# Side-chain swaps in a minibinder against a *Trichostrongylus colubriformis* myosin tail domain-containing protein

Target sequence: MESRIKEAEAARDKAERAKVKAQQEAEDACREIMEITAALREVESKQRKFDQMFAEEKTSTVKAMADRDLAQQQARGNASFERSKRVEGPPISGYESQGYESL

Starting binder sequence: MSESKALSEAKKLLKFYSKKLSKGKLSREDRIEFRREIRAIISSAFKRTYNRLERAREEVKKVGGEGSEEVIEVIEQLMRRMEEIFRKFKKLD

Predicted structure:
């Protein structure tokens, strides 16, 4: 009788300690989940910023090449005007859209 | 209360690569490595937290007692939330 009571009390105390520890782990996990979520959100935001900056840099390069090609075409048009016999659609390399899709 | 190790490590990487970008030295290979390193940090933090919850759940299941079912349900809800977060994280490829 007394031995059974002491065993039941020990089992109850062990179960209570396990329950309290698990409640603490749940509280800590809740905080850690919030931190993981915040880290994920910041990573996504920064990746979009990197992609945007690459796209802007590519667009600036395409524009600079197009401006150079236009200047070259105007120079050739002046020479072609001096001959005044040619009407052609010169190839404009600036319309090549080779996918400035960002990664 | 303190910032987690994972968040601190992620912030250091973000600062490092952002500085390279502002200097015009960020290569395509740097972007790939940044993505890989960040994913490793977050995956490690996820695994640590998930494993701690799993171990706590199993110990309560083993010993039982008054109120054990309520604690188990809370832990299982958190584990399901973490699984959902990780699933969304894998879709960021």
């Amino acid at each position: 009788m007394e031995s059974r009571i002491k065993e039941a009390e020990a089992a109850r105390d062990k179960a209570e300690r396990a329950k309290v520890k698990a409640q603490q782990e749940a509280e800590d996990a809740c905080r850690e989940i919030m931190e993981i979520t915040a880290a994920l959100r910041e990573v996504e935001s920064k990746q979009r910023k990197f992609d945007q900056m690459f796209a802007e840099e590519k667009t600036s390069t395409v524009k600079a090449m197009a401006d150079r090609d236009l200047a070259q075409q105007q120079a050739r048009g002046n020479a072609s005007f001096e001959r005044s016999k040619r009407v052609e659609g010169p190839p404009i390399s600036g319309y090549e859209s080779q996918g400035y899709e960002s990664l | 209360m303190s910032e987690s190790k994972a968040l601190s490590e992620a912030k250091k990487l973000l600062k490092f690569y952002s500085k390279k970008l502002s200097k015009g030295k960020l290569s395509r290979e740097d972007r790939i490595e940044f993505r890989r390193e960040i994913r490793a940090i977050i995956s490690s933090a996820f695994k640590r937290t998930y494993n701690r919850l799993e171990r706590a759940r199993e110990e309560v299941k083993k010993v039982g007692g008054e109120g054990s079912e309520e604690v188990i349900e809370v832990i299982e809800q958190l584990m399901r939330r973490m699984e959902e977060i990780f699933r969304k994280f894998k879709k960021l490829d």

The site was a helical stretch of the target from Lys14 to Phe54, mixing alanines and larger hydrophobic side chains with many charged ones. The 93-residue binder lay along it with three helices. All structures and binding outcomes were computational predictions, not measurements.

Each mutant was built on and compared with the reference, the best design up to that point. Swapped residues belong to the binder, and the residues they contact belong to the target.

## p.Leu21Phe + p.Arg31Tyr

Binder Leu21 in helix 1 rested against target Phe50 and Met53, while Arg31 in helix 2 formed a salt bridge with Asp51. The mutant's predicted hold was firmer, and it became the reference. Phe21 kept both partners, while Tyr31 met Phe50 and Phe54 and hydrogen-bonded to Asp51 and the Gln47 backbone. Aromatic rings probably suited this phenylalanine-rich patch, though neither swap was tested alone.

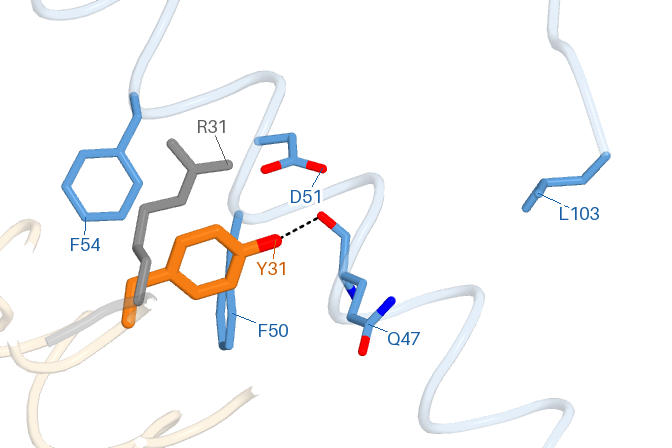
The p.Arg31Tyr swap (old side chain gray, new orange) is shown with target residues in blue, including Gln47, Phe50, Asp51 and Phe54. The close-ups each come from a single predicted structure, whose polar contacts are dashed; the discussion ignores those that don't recur across predictions.

## p.Ile42Pro + p.Met82Gln

Ile42 in helix 2 contacted Leu40, and Met82 in helix 3 contacted Ile33. The swaps made predicted binding far weaker and were dropped. No reliable bound arrangement emerged. Proline may have disrupted the helix, and polar glutamine may have suited Ile33 poorly.

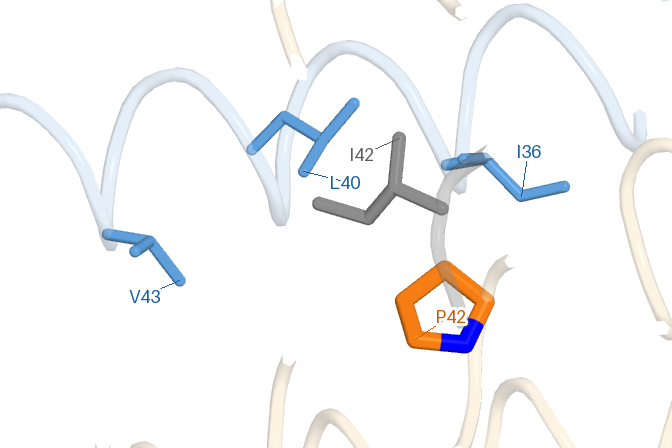
The p.Ile42Pro swap is shown with target Ile36, Leu40 and Val43.

## p.Leu53Val + p.Glu66Lys + p.Ser68Asp + p.Phe89Met

Leu53 lay against Ala29 and Phe89 against Leu40. Loop residue Glu66 made a backbone hydrogen bond with Lys19, which Ser68 grazed. The mutant was predicted to lose heavily on binding and was discarded. Its placement was too uncertain to assign contacts, although poorer hydrophobic packing was one possible cause.

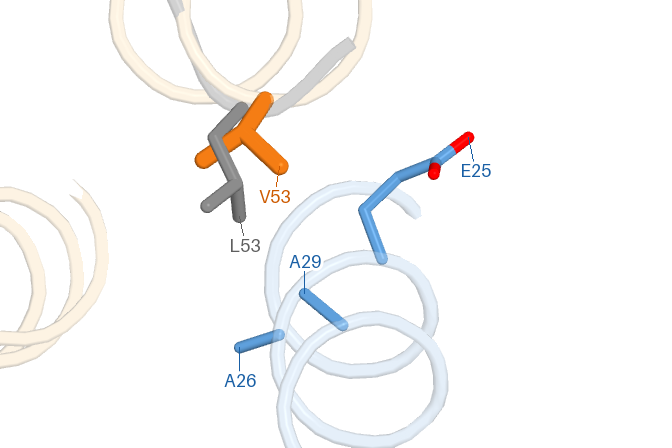
The p.Leu53Val swap is overlaid on the earlier pose, beside target Glu25, Ala26 and Ala29.

## p.Lys47Gly + p.Lys88Arg

Neither Lys47 in helix 2 nor Lys88 in helix 3 touched the target consistently. Computed binding was on par with the reference, which was kept. The new residues made no lasting contact either, plausibly explaining the tie, although binder Arg52 lost its salt bridge to Asp28.

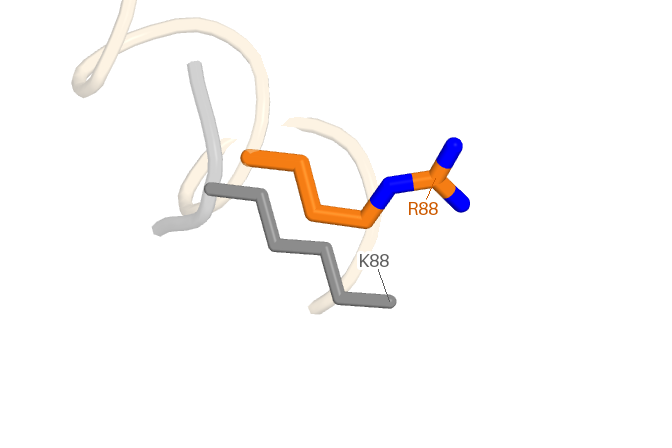
The p.Lys88Arg swap is shown with the old binder overlaid on the new pose and no target residue near enough to draw.

## p.Glu3Lys + p.Ala45Leu

Glu3 in helix 1 brushed Glu35, and Ala45 in helix 2 sat against Ile36. The complex was expected to form about as readily, so the reference stood. Lys3 formed a salt bridge with Glu32 and Leu45 stayed on Ile36, but binder Arg52 lost its bridge to Asp28, perhaps offsetting any gain.

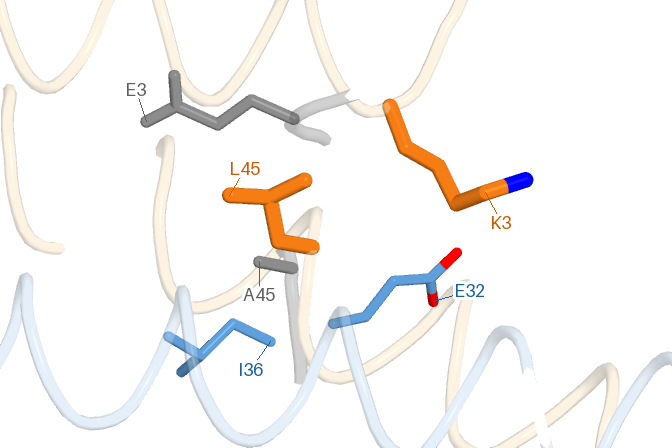
The p.Glu3Lys + p.Ala45Leu swaps appear beside target Glu32 and Ile36, with the old binder overlaid on the new pose.

## p.Ala45Glu + p.Leu92Met

Ala45 contacted Ile36, and Leu92, near the end of helix 3, contacted Glu44. The modelled hold was neither firmer nor looser, and neither swap was kept. Glu45 only grazed Ile36, while Met92 added a backbone hydrogen bond with Gln47. Binder Arg52 again lost Asp28, so small gains and losses may have balanced.

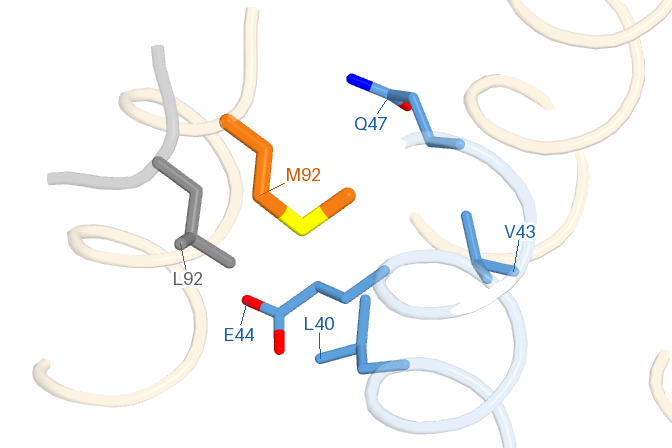
The p.Leu92Met swap is shown with target Leu40, Val43, Glu44 and Gln47.

## p.Glu3Val + p.Phe34Tyr + p.Glu59Tyr + p.Lys88Arg

Phe34 in helix 2 rested on Phe50. Glu3 and Glu59 only skimmed Glu35 and Ala18, respectively, and Lys88 had no regular partner. The swaps made predicted binding stronger, and all four were carried forward.

Val3 covered Glu32 and Ile36, Tyr34 stayed on Phe50, Tyr59 settled against Ala18, and Arg88 formed a salt bridge with Glu44. Together these apparently outweighed the loss of binder Ala56's contact with Ala22 and binder Glu66's bond with Lys19.

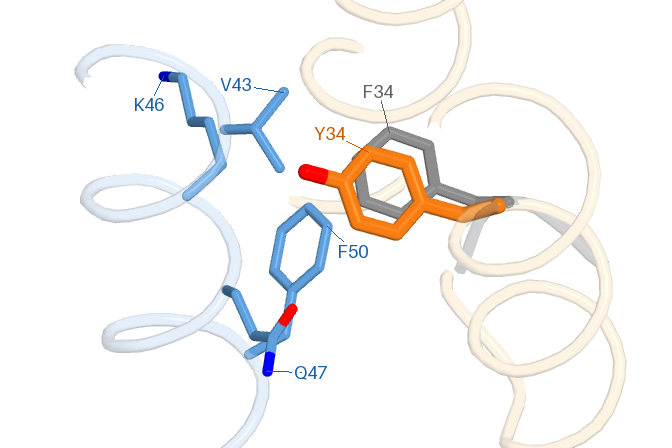
The p.Phe34Tyr swap appears beside target Val43, Lys46, Gln47 and Phe50, with the old binder overlaid on the new pose.

## p.Ile42Met + p.Ile85Leu

Ile42 contacted Leu40, while Ile85 in helix 3 lightly touched Ile33, Thr37 and Leu40. The mutant was predicted to win on binding and became the reference. Met42 spanned Ala39 and Leu40, and Leu85 pressed against Thr37. Binder Phe46 and Met82 also reached Ile36, and binder Arg52 packed against Glu25, suggesting that the reshaped hydrophobic side chains let the helices fit more closely.

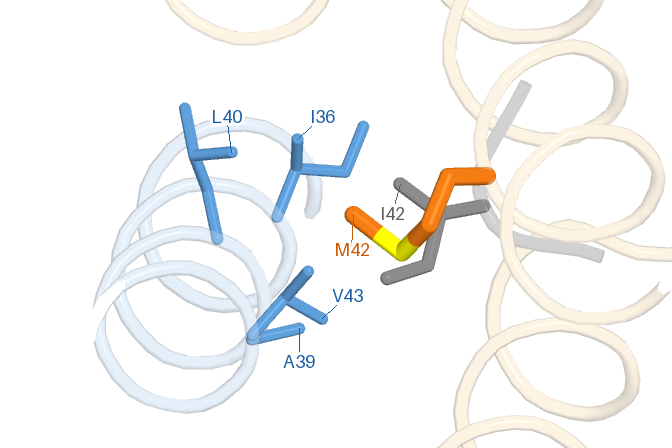
The p.Ile42Met swap is shown with target Ile36, Ala39, Leu40 and Val43.

## p.Leu14Arg + p.Val63Ala

Leu14 in helix 1 touched Glu42, Val43 and Lys46, while Val63 in helix 2 touched Lys14, Ala15 and Ala18. Computed affinity was about level, leaving the reference unchanged. Arg14 lost Lys46, and Ala63 kept only Ala15. New contacts from binder Tyr59, Val60 and Glu66 may have compensated.

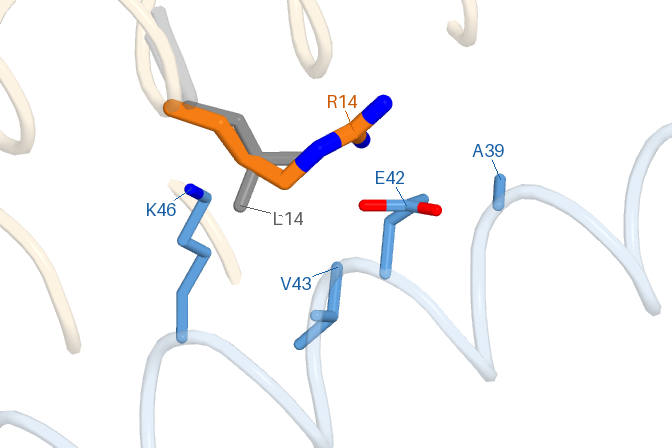
The p.Leu14Arg swap is shown with target Ala39, Glu42, Val43 and Lys46.

## p.Tyr34Arg + p.Leu85Lys

Tyr34 lay against Phe50 and Leu85 against Thr37. The complex was expected to form far less readily, and the mutant was dropped. Arg34 had no stable partner, Lys85 scarcely reached Thr37, and the binder shifted, with its Leu26 leaving Phe50 and Met53. Charged side chains probably could not replace the packing at one or both positions.

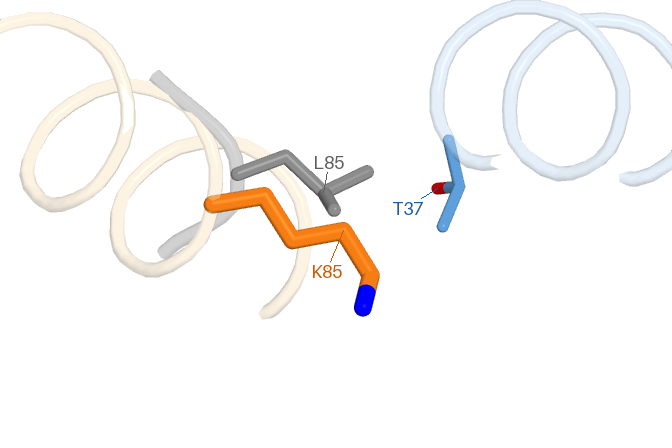
The p.Leu85Lys swap appears beside target Thr37, with the old binder overlaid on the new pose.

## p.Val3Ser + p.Arg35Lys + p.Tyr59Glu + p.Met82Leu

Val3 contacted Glu32 and Ile36, Arg35 grazed Gln47, Tyr59 covered Ala18, and Met82 spanned Ile33 and Ile36. The predicted hold was about as firm, and the reference stayed. Ser3 and Leu82 both lost Ile36, and Glu59 only brushed Ala18. These contacts seemed dispensable, or were offset by gains such as binder Glu66's restored bond with Lys19.

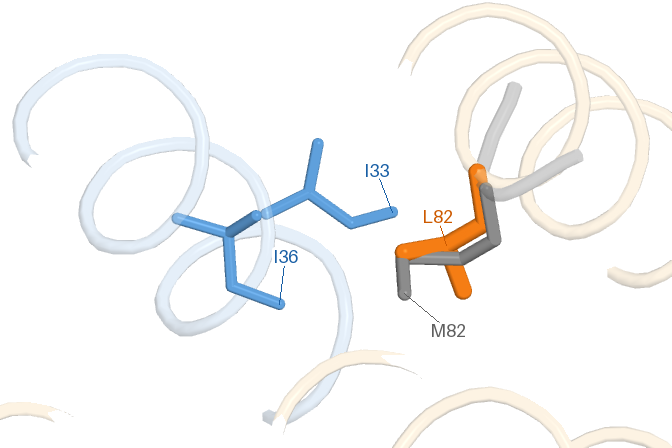
The p.Met82Leu swap is shown with target Ile33 and Ile36.

## p.Val3Leu + p.Leu7Ser + p.Tyr31Phe + p.Val60Tyr

Val3 and Leu7 shared Ile36, Tyr31 engaged Phe50, Asp51 and Phe54, and Val60 skimmed Ala18 and Ala22. The swaps made modelled binding much weaker and were discarded. The binder could not be placed with confidence, leaving the cause open. Lost packing at position 7 and crowding at 60 were both plausible.

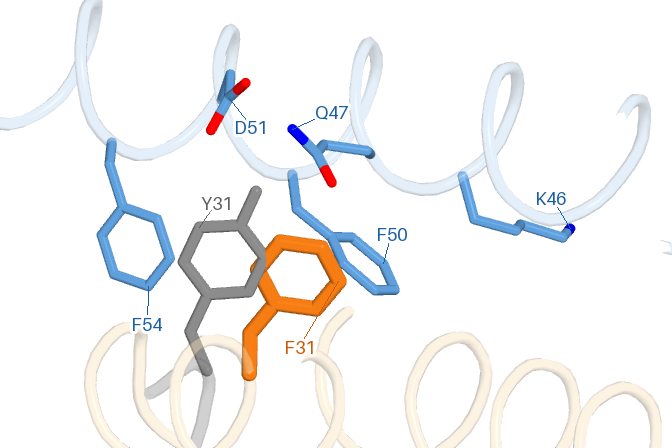
The p.Tyr31Phe swap is overlaid on the earlier pose, beside target Lys46, Gln47, Phe50, Asp51 and Phe54.

## p.Ser27Thr + p.Tyr59Glu

Loop residue Ser27 brushed Phe54, and Tyr59 rested on Ala18. The mutant was predicted to tie on binding and was not kept. Thr27 remained marginal and Glu59 lost regular contact, again suggesting that the ring at position 59 contributed little.

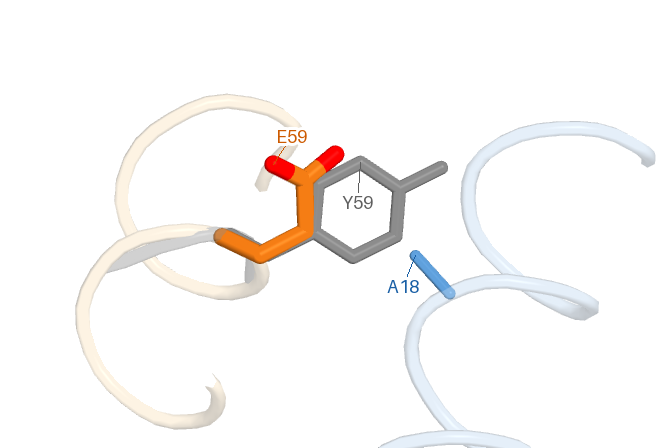
The p.Tyr59Glu swap is shown with target Ala18.

## p.Tyr17Arg + p.Ser18Thr + p.Arg52Asp + p.Leu92Ile

Tyr17 contacted Phe50, Ser18 grazed Lys46 and Phe50, and Leu92 met Glu44 and Gln47. Arg52 in helix 2 formed salt bridges with Glu25, Asp28 and Glu32. Computed binding was far looser, and the reference stood.

The binder shifted, Arg17 and Asp52 held no steady contacts, and Ile92 lost Gln47. Repulsion between Asp52 and the target's acidic cluster was a likely contributor, though that swap was not isolated.

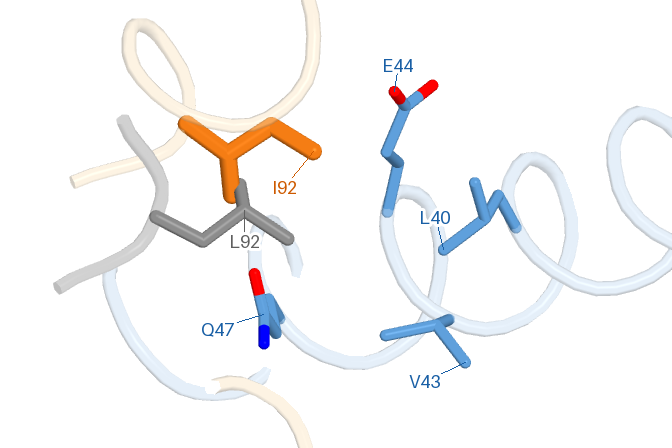
The p.Leu92Ile swap is shown with target Leu40, Val43, Glu44 and Gln47.

## p.Leu26Phe + p.Tyr31Phe + p.Val74Ile + p.Leu92Ile

Loop residue Leu26 touched Phe50 and Met53, Tyr31 hydrogen-bonded to Asp51, Val74 skimmed Ala26, and Leu92 met Glu44 and Gln47. The complex was expected to form about as readily, and the swaps were not retained.

Phe26 and Phe31 both lay against Phe50 and Phe54, so aromatic packing may have made up for the missing hydrogen bond. The tie also hinted that p.Tyr31Phe and p.Leu92Ile had not caused the earlier large losses on their own.

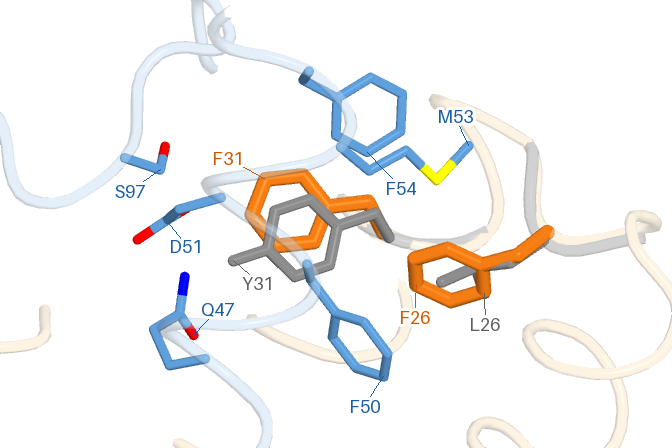
The p.Leu26Phe + p.Tyr31Phe swaps appear beside target Gln47, Phe50, Asp51, Met53 and Phe54, with the old binder overlaid on the new pose.

## p.Leu7Phe + p.Phe21Gln + p.Tyr31Leu + p.Val60His

Leu7 contacted Glu35 and Ile36, Phe21 and Tyr31 covered the patch around Phe50, and Val60 grazed Ala18 and Ala22. The predicted hold was much looser, and the mutant was discarded. Phe7 moved to Ala39, Gln21 lost Lys49, Leu31 lost Asp51, and His60 had no lasting partner. Binder Ala56 and Val63 also lost contacts. Removing two rings near Phe50, or adding bulk at position 60, may have been responsible.

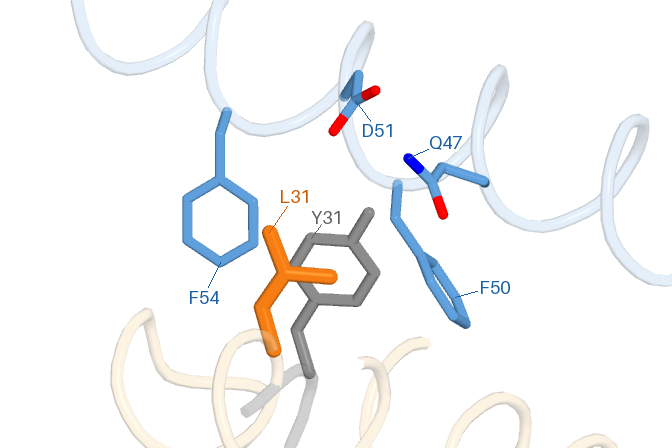
The p.Tyr31Leu swap is shown with target Gln47, Phe50, Asp51 and Phe54.

## p.Phe21Tyr + p.Val63Ala

Phe21 touched Lys49, Phe50 and Met53, and Val63 touched Lys14, Ala15 and Ala18. The swaps left predicted binding essentially unchanged and were not kept. Tyr21 retained the same partners, suggesting that either ring fitted. Ala63 again kept only Ala15, while binder Tyr59, Val60 and Glu66 gained contacts.

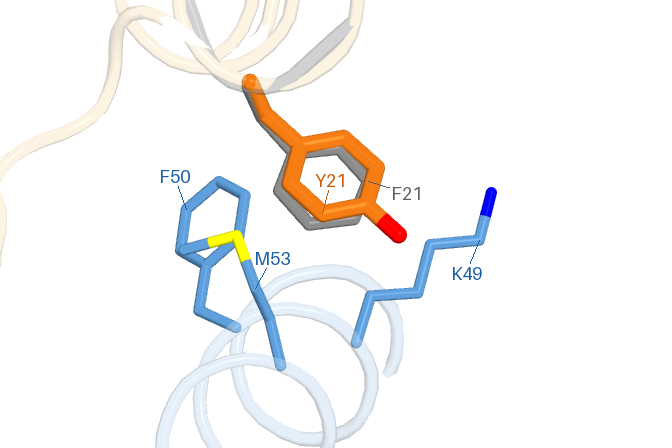
The p.Phe21Tyr swap is shown with target Lys49, Phe50 and Met53.

## p.Ala45Gly + p.Ile75Phe + p.Leu78Asn + p.Arg88Lys

Ala45 sat against Ile36. In helix 3, Ile75 brushed Ala22 and Ala26, Leu78 contacted Ala26 and Ile33, and Arg88 paired with Glu44. The mutant was predicted to lose by a wide margin on binding and was dropped.

Gly45 scarcely reached Ile36, Asn78 lost Ala26, and Lys88 lacked the salt bridge. Phe75 pressed against Ala22, Glu25 and Ala26, possibly displacing helix 2, which lost packing at Glu25 and Ala29.

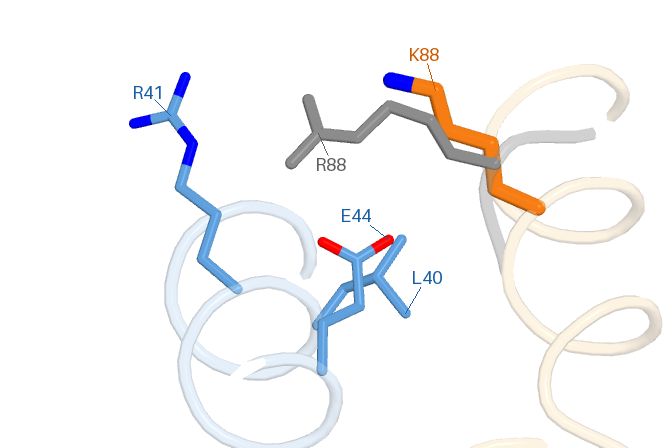
The p.Arg88Lys swap is shown with target Leu40, Arg41 and Glu44.

## p.Val3His + p.Arg35Gln

Val3 contacted Glu32 and Ile36, and Arg35 grazed Gln47. Computed affinity was on par with the reference, which was kept. His3 retained both partners and hydrogen-bonded to Glu35, Gln35 stayed marginal, and binder Leu85 lost Thr37. Position 3 appeared to accept varied chemistry.

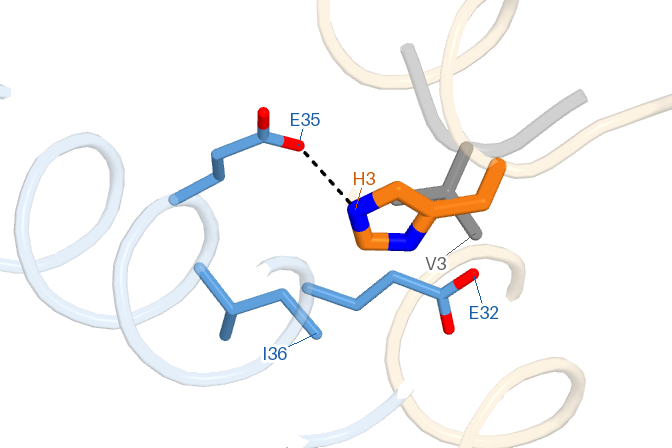
The p.Val3His swap is shown with target Glu32, Glu35 and Ile36.

## Final design and target preferences

The best design carried p.Glu3Val + p.Leu21Phe + p.Arg31Tyr + p.Phe34Tyr + p.Ile42Met + p.Glu59Tyr + p.Ile85Leu + p.Lys88Arg. Its interface was modelled with confidence, and its predicted binding was far better than the starting binder's.

Final binder sequence: MSVSKALSEAKKLLKFYSKKFSKGKLSREDYIEYRREIRAIMSSAFKRTYNRLERAREYVKKVGGEGSEEVIEVIEQLMRRMEELFRRFKKLD

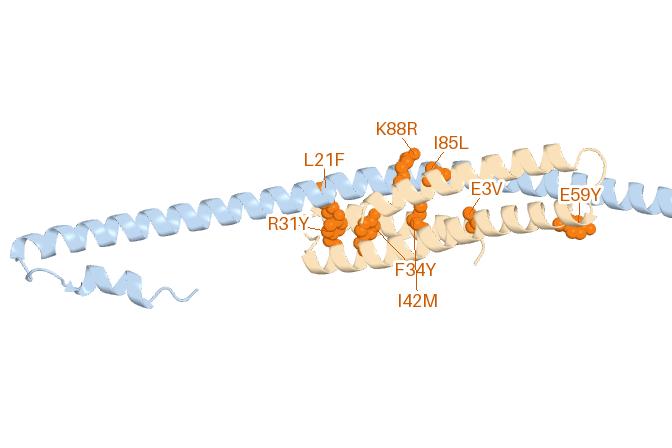
The final complex is shown with the target pale blue, the binder pale orange and side chains that differ from the start as orange spheres.

Because swaps always came in groups, preferences at single positions remained inferences. The predictions favored aromatic rings at binder positions 21, 31 and 34 around target Phe50, supported by binder Tyr17 and Leu26. They also favored hydrophobic side chains along the target stripe from Ile33 to Leu40, supplied by binder Leu7, Met42, Phe46, Leu78, Met82, Leu85 and Phe89. Arginine suited position 52, facing target Glu25, Asp28 and Glu32, and position 88, facing Glu44. Binder positions 3, 35, 59 and 63 tolerated change.

The changes to avoid were those that accompanied large predicted losses: proline within helix 2, an acidic residue at 52, bulky rings at 60 or 75, and polar or charged replacements for the packing residues at 7, 17, 21, 34, 78, 82 and 85.